The target was a bacterial DUF1902 domain-containing protein.

Target sequence: MEYIIKINWDNEAGVWIATSDDIRGLVLESGSIDALMERVRYAVPDLLQENNQIPHNQTTLHFCAEKSERMYA

Starting nanobody (VHH) binder, numbered sequentially along the chain: QVQLQESGGGLVQAGGSLRLSCAASGSISSFDSMGWYRQAPGKQRELVAVIARDTTKYADSVKGRFTISRDNAKNTVYLQMDSLRPEDTAVYYCNARDYGYGPEKYWGQGTQVTVSS

This is the structural model for those sequences.
């Protein structure tokens, strides 16, 4: 099973935000993307169990990170 | 040891409003997230809303009607429920999660919300 984790930078808050359309209840924030990804790894099994989405085989987390920056025009 | 205590449930007419509160007590560092789940009779417990420190997510069935908020200084999470419908009738459970040194989760005892037609 593959679960997509979207990671977006929130300029106003100055943090990375992890969410997923595949895993209900996943919302985490961190100023460090590495720390955020680690917390997601702990959160996913916990949330999948709570949502009755427990995989019985290997699970793949697919992280998609985006940050938009304006540059010269 | 962390304990979560819900309050604010009750009986309300359809179209009405309720505000749920959940206070955390005990040895508390900050939680990664807090949230609300609900369980109607004969159904599985389902997510209603979740909040990290500031970022919120809602179940589709409650978007635009419910608002989750958090007072980090008081370790308290709130659920403002507006435009209530009979299908919102359930026991509402407060939840808190911390993933710092491995996953820890905490649940409240639940508070009954009943919406009459």
């Amino acid at each position: 099973m593959e679960y997509i984790i979207k990671i977006n930078w929130d300029n106003e808050a100055g943090v990375w935000i992890a969410t997923s359309d595949d895993i209900r209840g996943l919302v985490l924030e961190s100023g460090s993307i590495d720390a955020l990804m680690e917390r997601v790894r702990y959160a996913v099994p916990d949330l999948l169990q709570e949502n009755n989405q427990i995989p019985h085989n290997q699970t793949t987390l697919h992280f998609c990170a985006e940050k938009s920056e304006r540059m010269y025009a | 040891q962390v304990q979560l205590q819900e309050s604010g449930g009750g009986l309300v007419q359809a179209g009405g409003s309720l505000r749920l509160s959940c206070a955390a007590s005990g040895s508390i560092s900050s939680f990664d997230s807090m949230g609300w789940y609900r369980q109607a009779p004969g159904k599985q417990r389902e997510l209603v809303a979740v909040i990290a420190r500031d970022t919120t997510k809602y179940a589709d069935s409650v978007k635009g009607r419910f608002t989750i908020s958090r007072d980090n200084a008081k370790n308290t999470v709130y659920l403002q429920m507006d435009s209530l419908r009979p299908e919102d009738t359930a026991v509402y459970y407060c939840n808190a999660r911390d993933y710092g040194y491995g996953p820890e989760k905490y649940w409240g005892q639940g508070t009954q919300v009943t919406v009459s037609s």

All structures and binding effects were computed predictions, not measurements.

Under D54R, predicted binding to the target was better than for the starting design. In the binder's CDR2, D54 had placed a negative charge close to target E29. Arginine kept the backbone hydrogen bond to E29, formed salt bridges with target D10 and E12, and rested against A13. The gain probably came from replacing a repulsive charge with one suited to this acidic patch. This design became the running best.

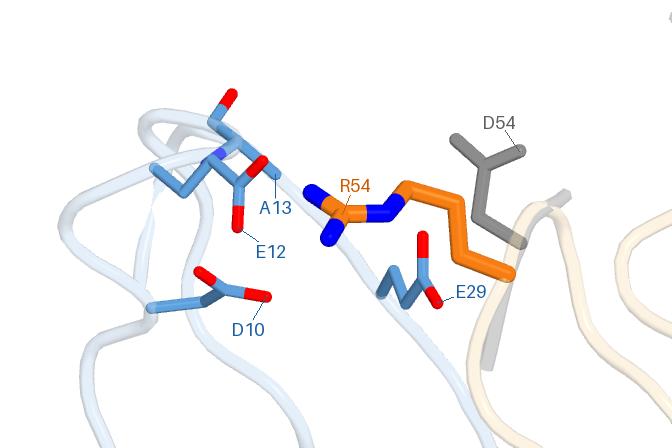
D54R near target D10, E12, A13 and E29, with the old side chain in gray, the new one in orange and target residues in blue. These views use one predicted model apiece and draw its polar contacts as dashes; only those that persist from model to model count as bonds in the text.

Here A52N with R54Y lowered predicted binding sharply. In CDR2, N52 gained a hydrogen bond to target E29, while Y54 lay against target A13, V15 and E29 but lacked the arginine's salt bridges and backbone hydrogen bond. Binder T55 also lost its hydrogen bonds to E29. The new contacts apparently could not replace this polar network, although the two substitutions were not separated. Neither was kept.

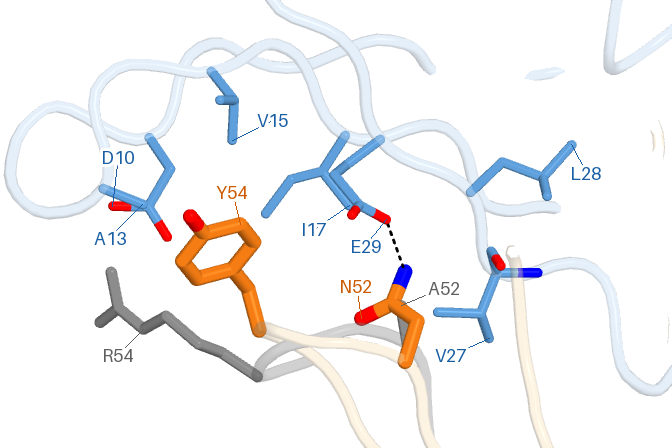
A52N and R54Y among target residues including A13, V15, V27 and E29.

When R97V was introduced, the prediction was looser binding. In the binder's CDR3, R97 had formed salt bridges with D46 and E50 on a target helix and contacted neighboring L47. Valine, short and uncharged, made no lasting contact, suggesting that this acidic pair needed a long, positive partner. R97 was retained.

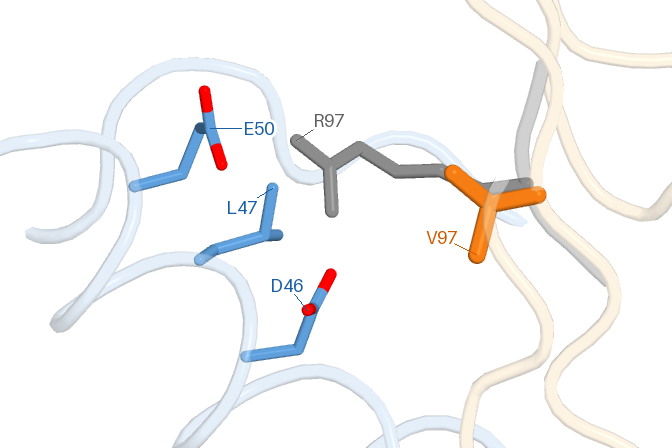
R97V beside target D46, L47 and E50.

Together, S33G, A52P and P103T rendered the binder much less potent in predicted binding than the running best. G33 in CDR1 gave up a faint contact with target V27, P52 kept V27 but lost target E29, and CDR3 residue 103 shifted from target Y42 to D46. Contacts with target R24 and G25 and the salt bridge to E12 also disappeared. Proline may have distorted CDR2, but its effect was not isolated. All three were discarded.

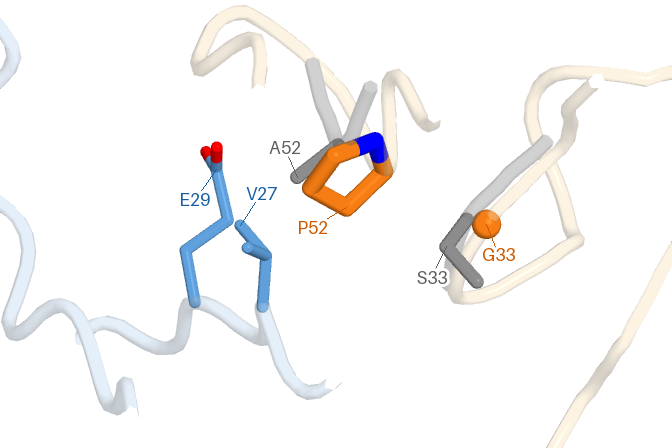
A52P and S33G beside target V27 and E29.

For S33N with T55F, predicted binding was higher. Binder S33 had only grazed target V27, whereas asparagine hydrogen-bonded to its backbone. In CDR2, F55 gave up the threonine's V27 contact and side-chain hydrogen bond to target E29, but kept the backbone bond and spread across target D10, A13, I17 and E29. Binder R53 gained another backbone bond to E29, while binder R54 lost its salt bridge to target E12. Broader packing, the new hydrogen bonds or both could have accounted for the gain. Both substitutions entered the running best.

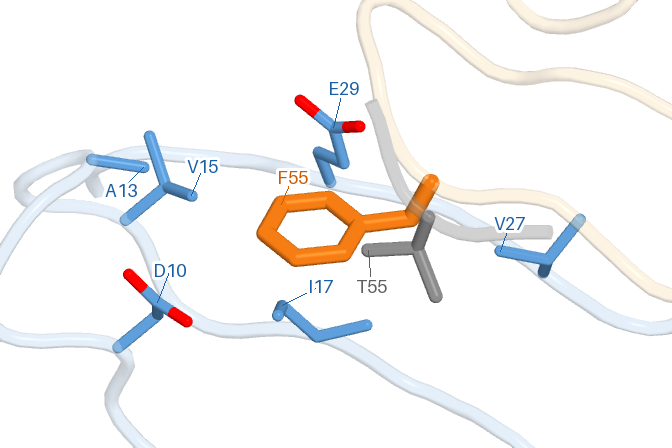
T55F among target D10, A13, V15, I17, V27 and E29.

With D32N and F55P, the modelled binder appeared to bind far less tightly. Neutralizing D32 in CDR1 removed its salt bridge to target R39. P55 no longer reached target D10 or A13, and binder residues 53, 54 and 55 all lost their backbone hydrogen bonds to target E29. Proline lacks an amide hydrogen and constrains the backbone, making it a poor partner for a strand. Either substitution could have been costly, and neither was kept.

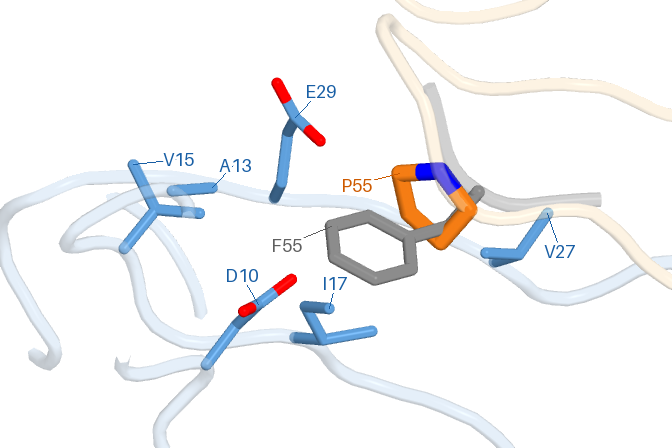
F55P among target D10, A13, V15, I17, V27 and E29.

Under A52L and Y101A, computed binding was worse. The larger L52 added contact with target L28, but binder R53 lost its backbone bond to target E29 and other CDR2 contacts rearranged, possibly through crowding. In CDR3, A101 gave up only a marginal contact with target Y42. The running best was unchanged.

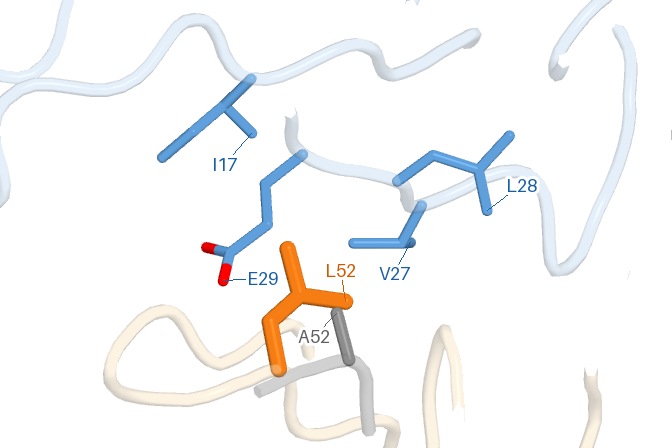
A52L beside target I17, V27, L28 and E29.

Here Y99L lowered predicted binding. In CDR3, Y99 had nestled among target L28, R39, Y42, A43 and D46, with a hydrogen bond to D46. Leucine preserved the other contacts but did not reach D46, and the salt bridge from binder R97 to that residue also disappeared. Hydrophobic packing alone seemed insufficient at a site where tyrosine supplied both a ring and a polar tip. Y99 stayed.

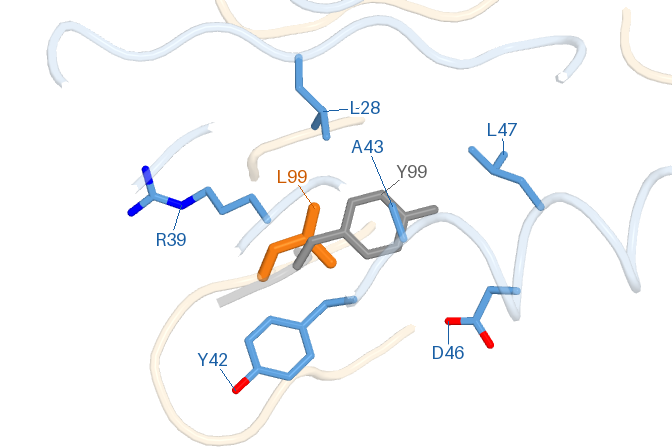
Y99L among target L28, R39, Y42, A43, D46 and L47.

When K57T, R97K and G102D were introduced, the prediction was tighter binding. In CDR2, T57 kept the contact with target V27 and added G25 in the same loop. In CDR3, K97 preserved the salt bridges to target D46 and E50, while residue 102 had no persistent contact before or after. Target E50 gained a hydrogen bond from binder framework residue Y37 and lost a salt bridge with binder R45. The compact threonine may have fitted the loop better, but the contacts singled out no clear cause. All three substitutions were carried forward.

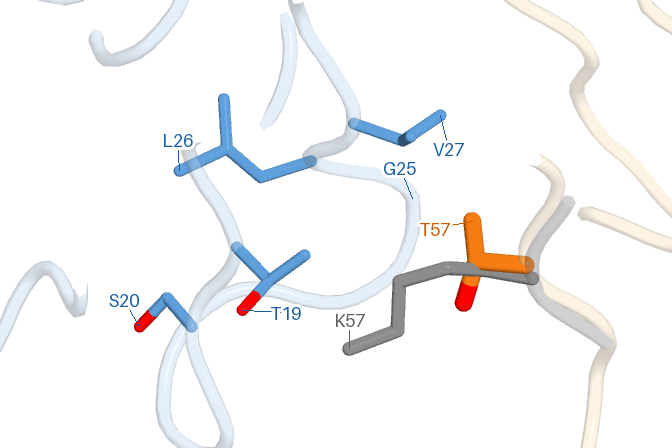
K57T beside target T19, S20, G25, L26 and V27.

T57V with Y99R left the binder much less potent in predicted binding than the running best. V57, lacking threonine's hydroxyl, kept target V27 but lost G25. R99 held none of the tyrosine's contacts, despite the possibility of pairing with target D46. A flexible cation was probably a poor match for a site that included nonpolar residues and target R39. Both substitutions were dropped.

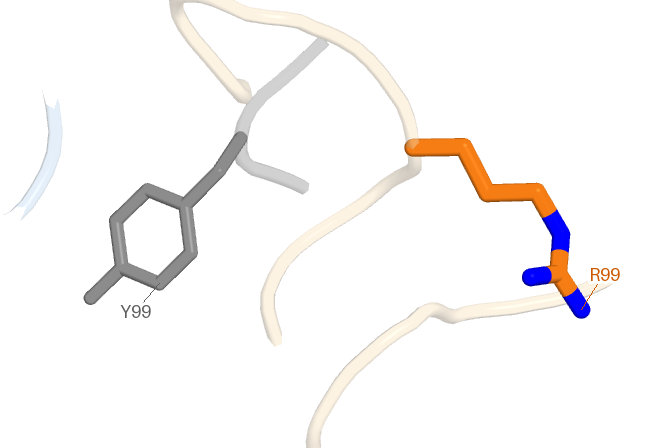
Y99R, with the old binder laid onto the new pose and no target residue close enough to be drawn.

For R53N, predicted binding was lower. Like arginine, asparagine at this CDR2 position contacted target E29 and made a backbone hydrogen bond to it. However, binder R54 and F55 both lost their backbone bonds to E29, suggesting that residue 53 helped align its neighbors with the target strand. R53 was retained.

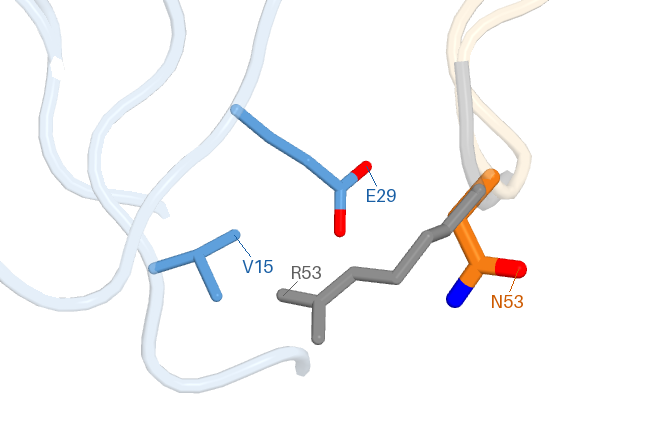
R53N beside target V15 and E29.

With V50M and Y99K, the modelled binder appeared to bind less tightly. The longer M50 in CDR2 reached target G25 as well as V27. K99, however, made no stable contact, and binder K97 lost its salt bridge to target D46. As with arginine, vacating the tyrosine's site was the likelier cause, which left the value of V50M unresolved. Neither was kept.

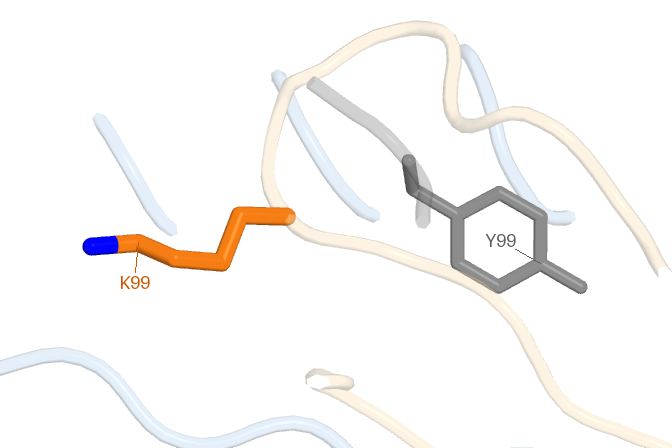
Y99K, with the old binder superimposed on the new pose and no target residue near enough to be drawn.

Under K97R, D98S and Y101P, all in CDR3, predicted binding was essentially unaffected. R97 maintained the salt bridges to target D46 and E50, S98 lost the aspartate's salt bridge to target R39, and P101 settled against target Y42 as binder P103 left it. Around target E50, contacts from binder R45 and W107 replaced the hydrogen bond from binder Y37. These exchanges may have balanced, and the running best stood.

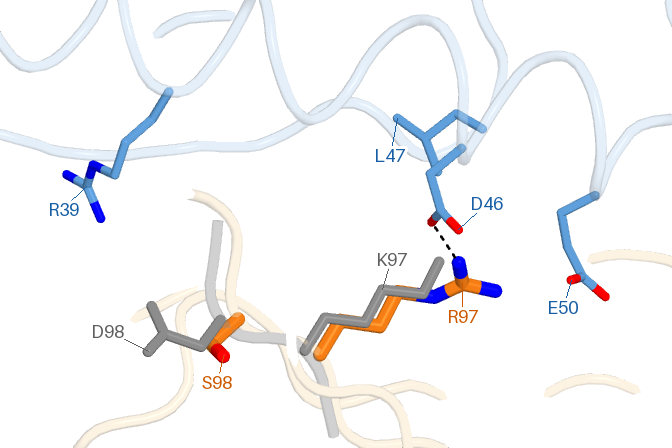
K97R and D98S beside target R39, D46, L47 and E50.

Here Y101P alone kept predicted binding about steady. Proline, like the tyrosine before it, only brushed target Y42, and binder P103 lost its contact with that residue. This part of CDR3 seemed to contribute little to the interface. The substitution was not adopted.

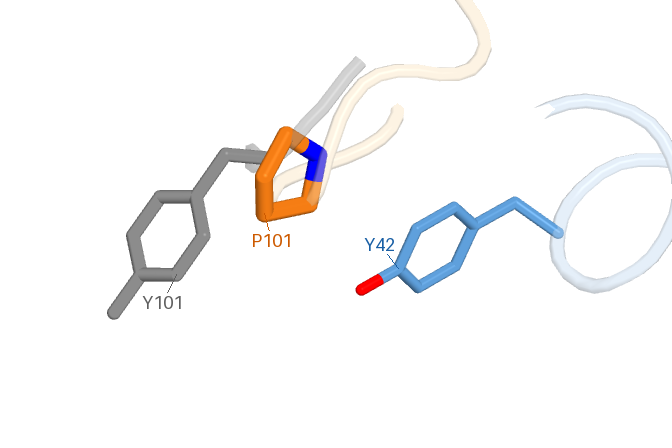
Y101P beside target Y42.

When K97R and Y101P were introduced together, predicted binding again held roughly level. Binder R97 paired with target D46 and E50, and P101 remained at the fringe of target Y42. Binder D98 lost its salt bridge to target R39 without evident cost. Since Y101P alone had been neutral, arginine and lysine appeared interchangeable at position 97. The running best kept K97 and Y101.

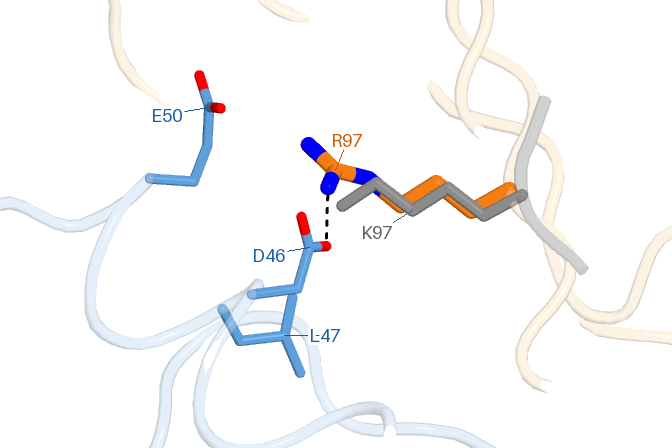
K97R beside target D46, L47 and E50.

The combination of F55V, G100D and Y101V made the binder less potent in predicted binding than the running best. V55 retained the backbone bond to target E29 and touched I17 and V27, but did not cover target D10 and A13 as the ring had. In CDR3, D100 and V101 only skimmed target Y42, while binder D98 and Y99 lost their contacts with target R39. Losses in either loop could have explained the decline, and none of the three was kept.

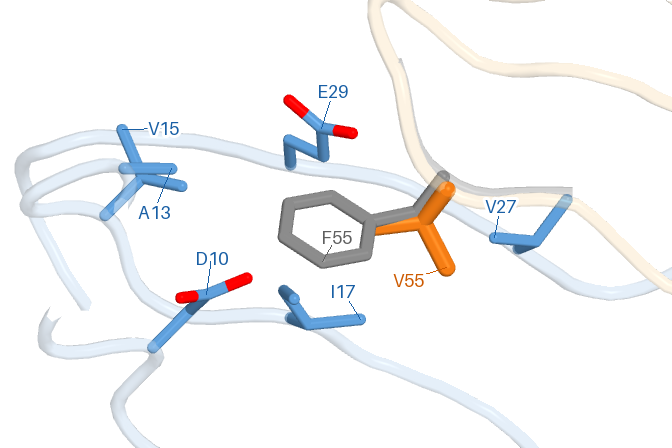
F55V among target D10, A13, V15, I17, V27 and E29.

For R53Y, computed binding was much lower. Tyrosine still lay against target E29, but the backbone hydrogen bonds to it from binder residues 53, 54 and 55 were all lost. Binder R54 regained salt bridges with target D10 and E12 without rescuing the design, which suggested that backbone pairing mattered more than those charge pairs. R53 stayed.

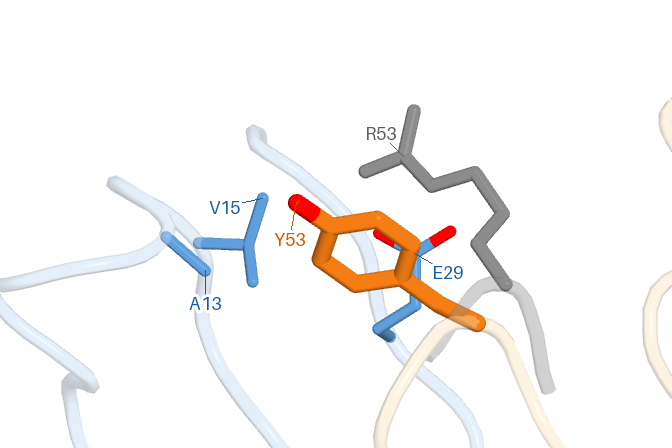
R53Y beside target A13, V15 and E29.

With S30R and Y101P, the modelled binder appeared to bind about as tightly as the running best. Residue 30 in CDR1 made no sustained contact as serine or arginine, and P101 again only grazed target Y42. Both positions seemed tolerant because they were peripheral. Neither substitution was adopted.

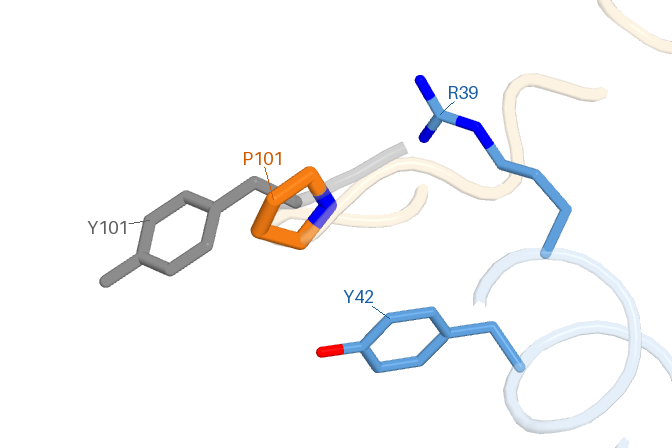
Y101P near target R39 and Y42.

Under R54T, T57K and D98S, predicted binding was worse. T54 kept the backbone bond to target E29 and added another hydrogen bond to it, but lost target A13 and removed a positive charge from beside the acidic patch. K57 lost contact with target G25, and S98 lost the salt bridge to target R39. Because D98S had been tolerated in an earlier combination, the CDR2 substitutions were the likelier cause. All three were discarded.

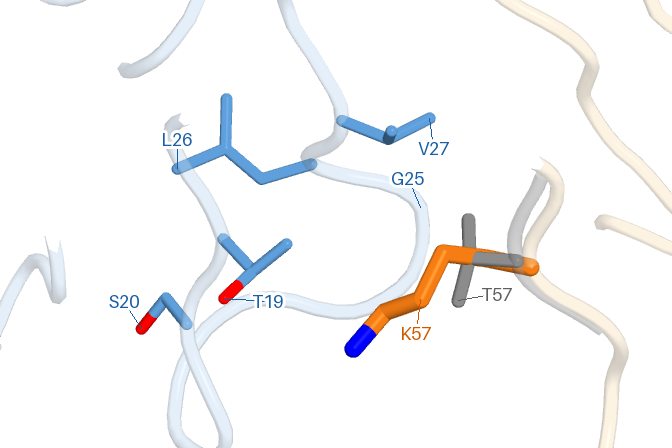
T57K beside target T19, S20, G25, L26 and V27.

The best design overall carried S33N, D54R, T55F, K57T, R97K and G102D. It was predicted to bind far better than the starting nanobody, and its interface was modelled with confidence.

Final sequence: QVQLQESGGGLVQAGGSLRLSCAASGSISSFDNMGWYRQAPGKQRELVAVIARRFTTYADSVKGRFTISRDNAKNTVYLQMDSLRPEDTAVYYCNAKDYGYDPEKYWGQGTQVTVSS

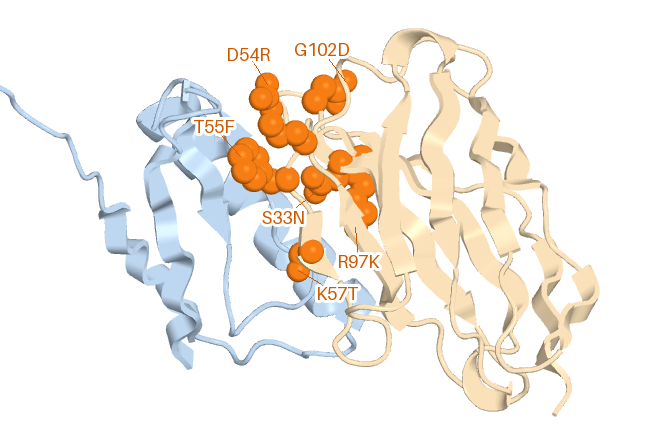
The whole final complex, with the target in pale blue, the binder in pale orange and side chains that differ from the start as orange spheres.

The predictions favored a binder that engaged both the target strand around E29 and the helix spanning R39 to E50. At the strand, they favored backbone hydrogen bonds from binder residues 53 to 55, with arginine at 53 apparently supporting the alignment and arginine preferred over aspartate at 54. Phenylalanine at binder position 55 covered target A13 and I17, while asparagine at 33 and threonine at 57 engaged the target loop around V27, although these three were supported only in combinations. At the helix, the preferred binder residues were tyrosine at 99, for packing and a hydrogen bond to target D46, and lysine or arginine at 97, facing target D46 and E50. Binder K105 also paired with those acids, and binder D32 with target R39.

The predictions argued against asparagine or tyrosine at binder position 53, a short nonpolar residue at 97, and aliphatic or positive replacements for Y99. On the weaker evidence of combined substitutions, they also disfavored enlarging A52, neutralizing D32 and replacing F55 with proline or valine. Binder positions 30 and 101 tolerated change but offered no predicted gain.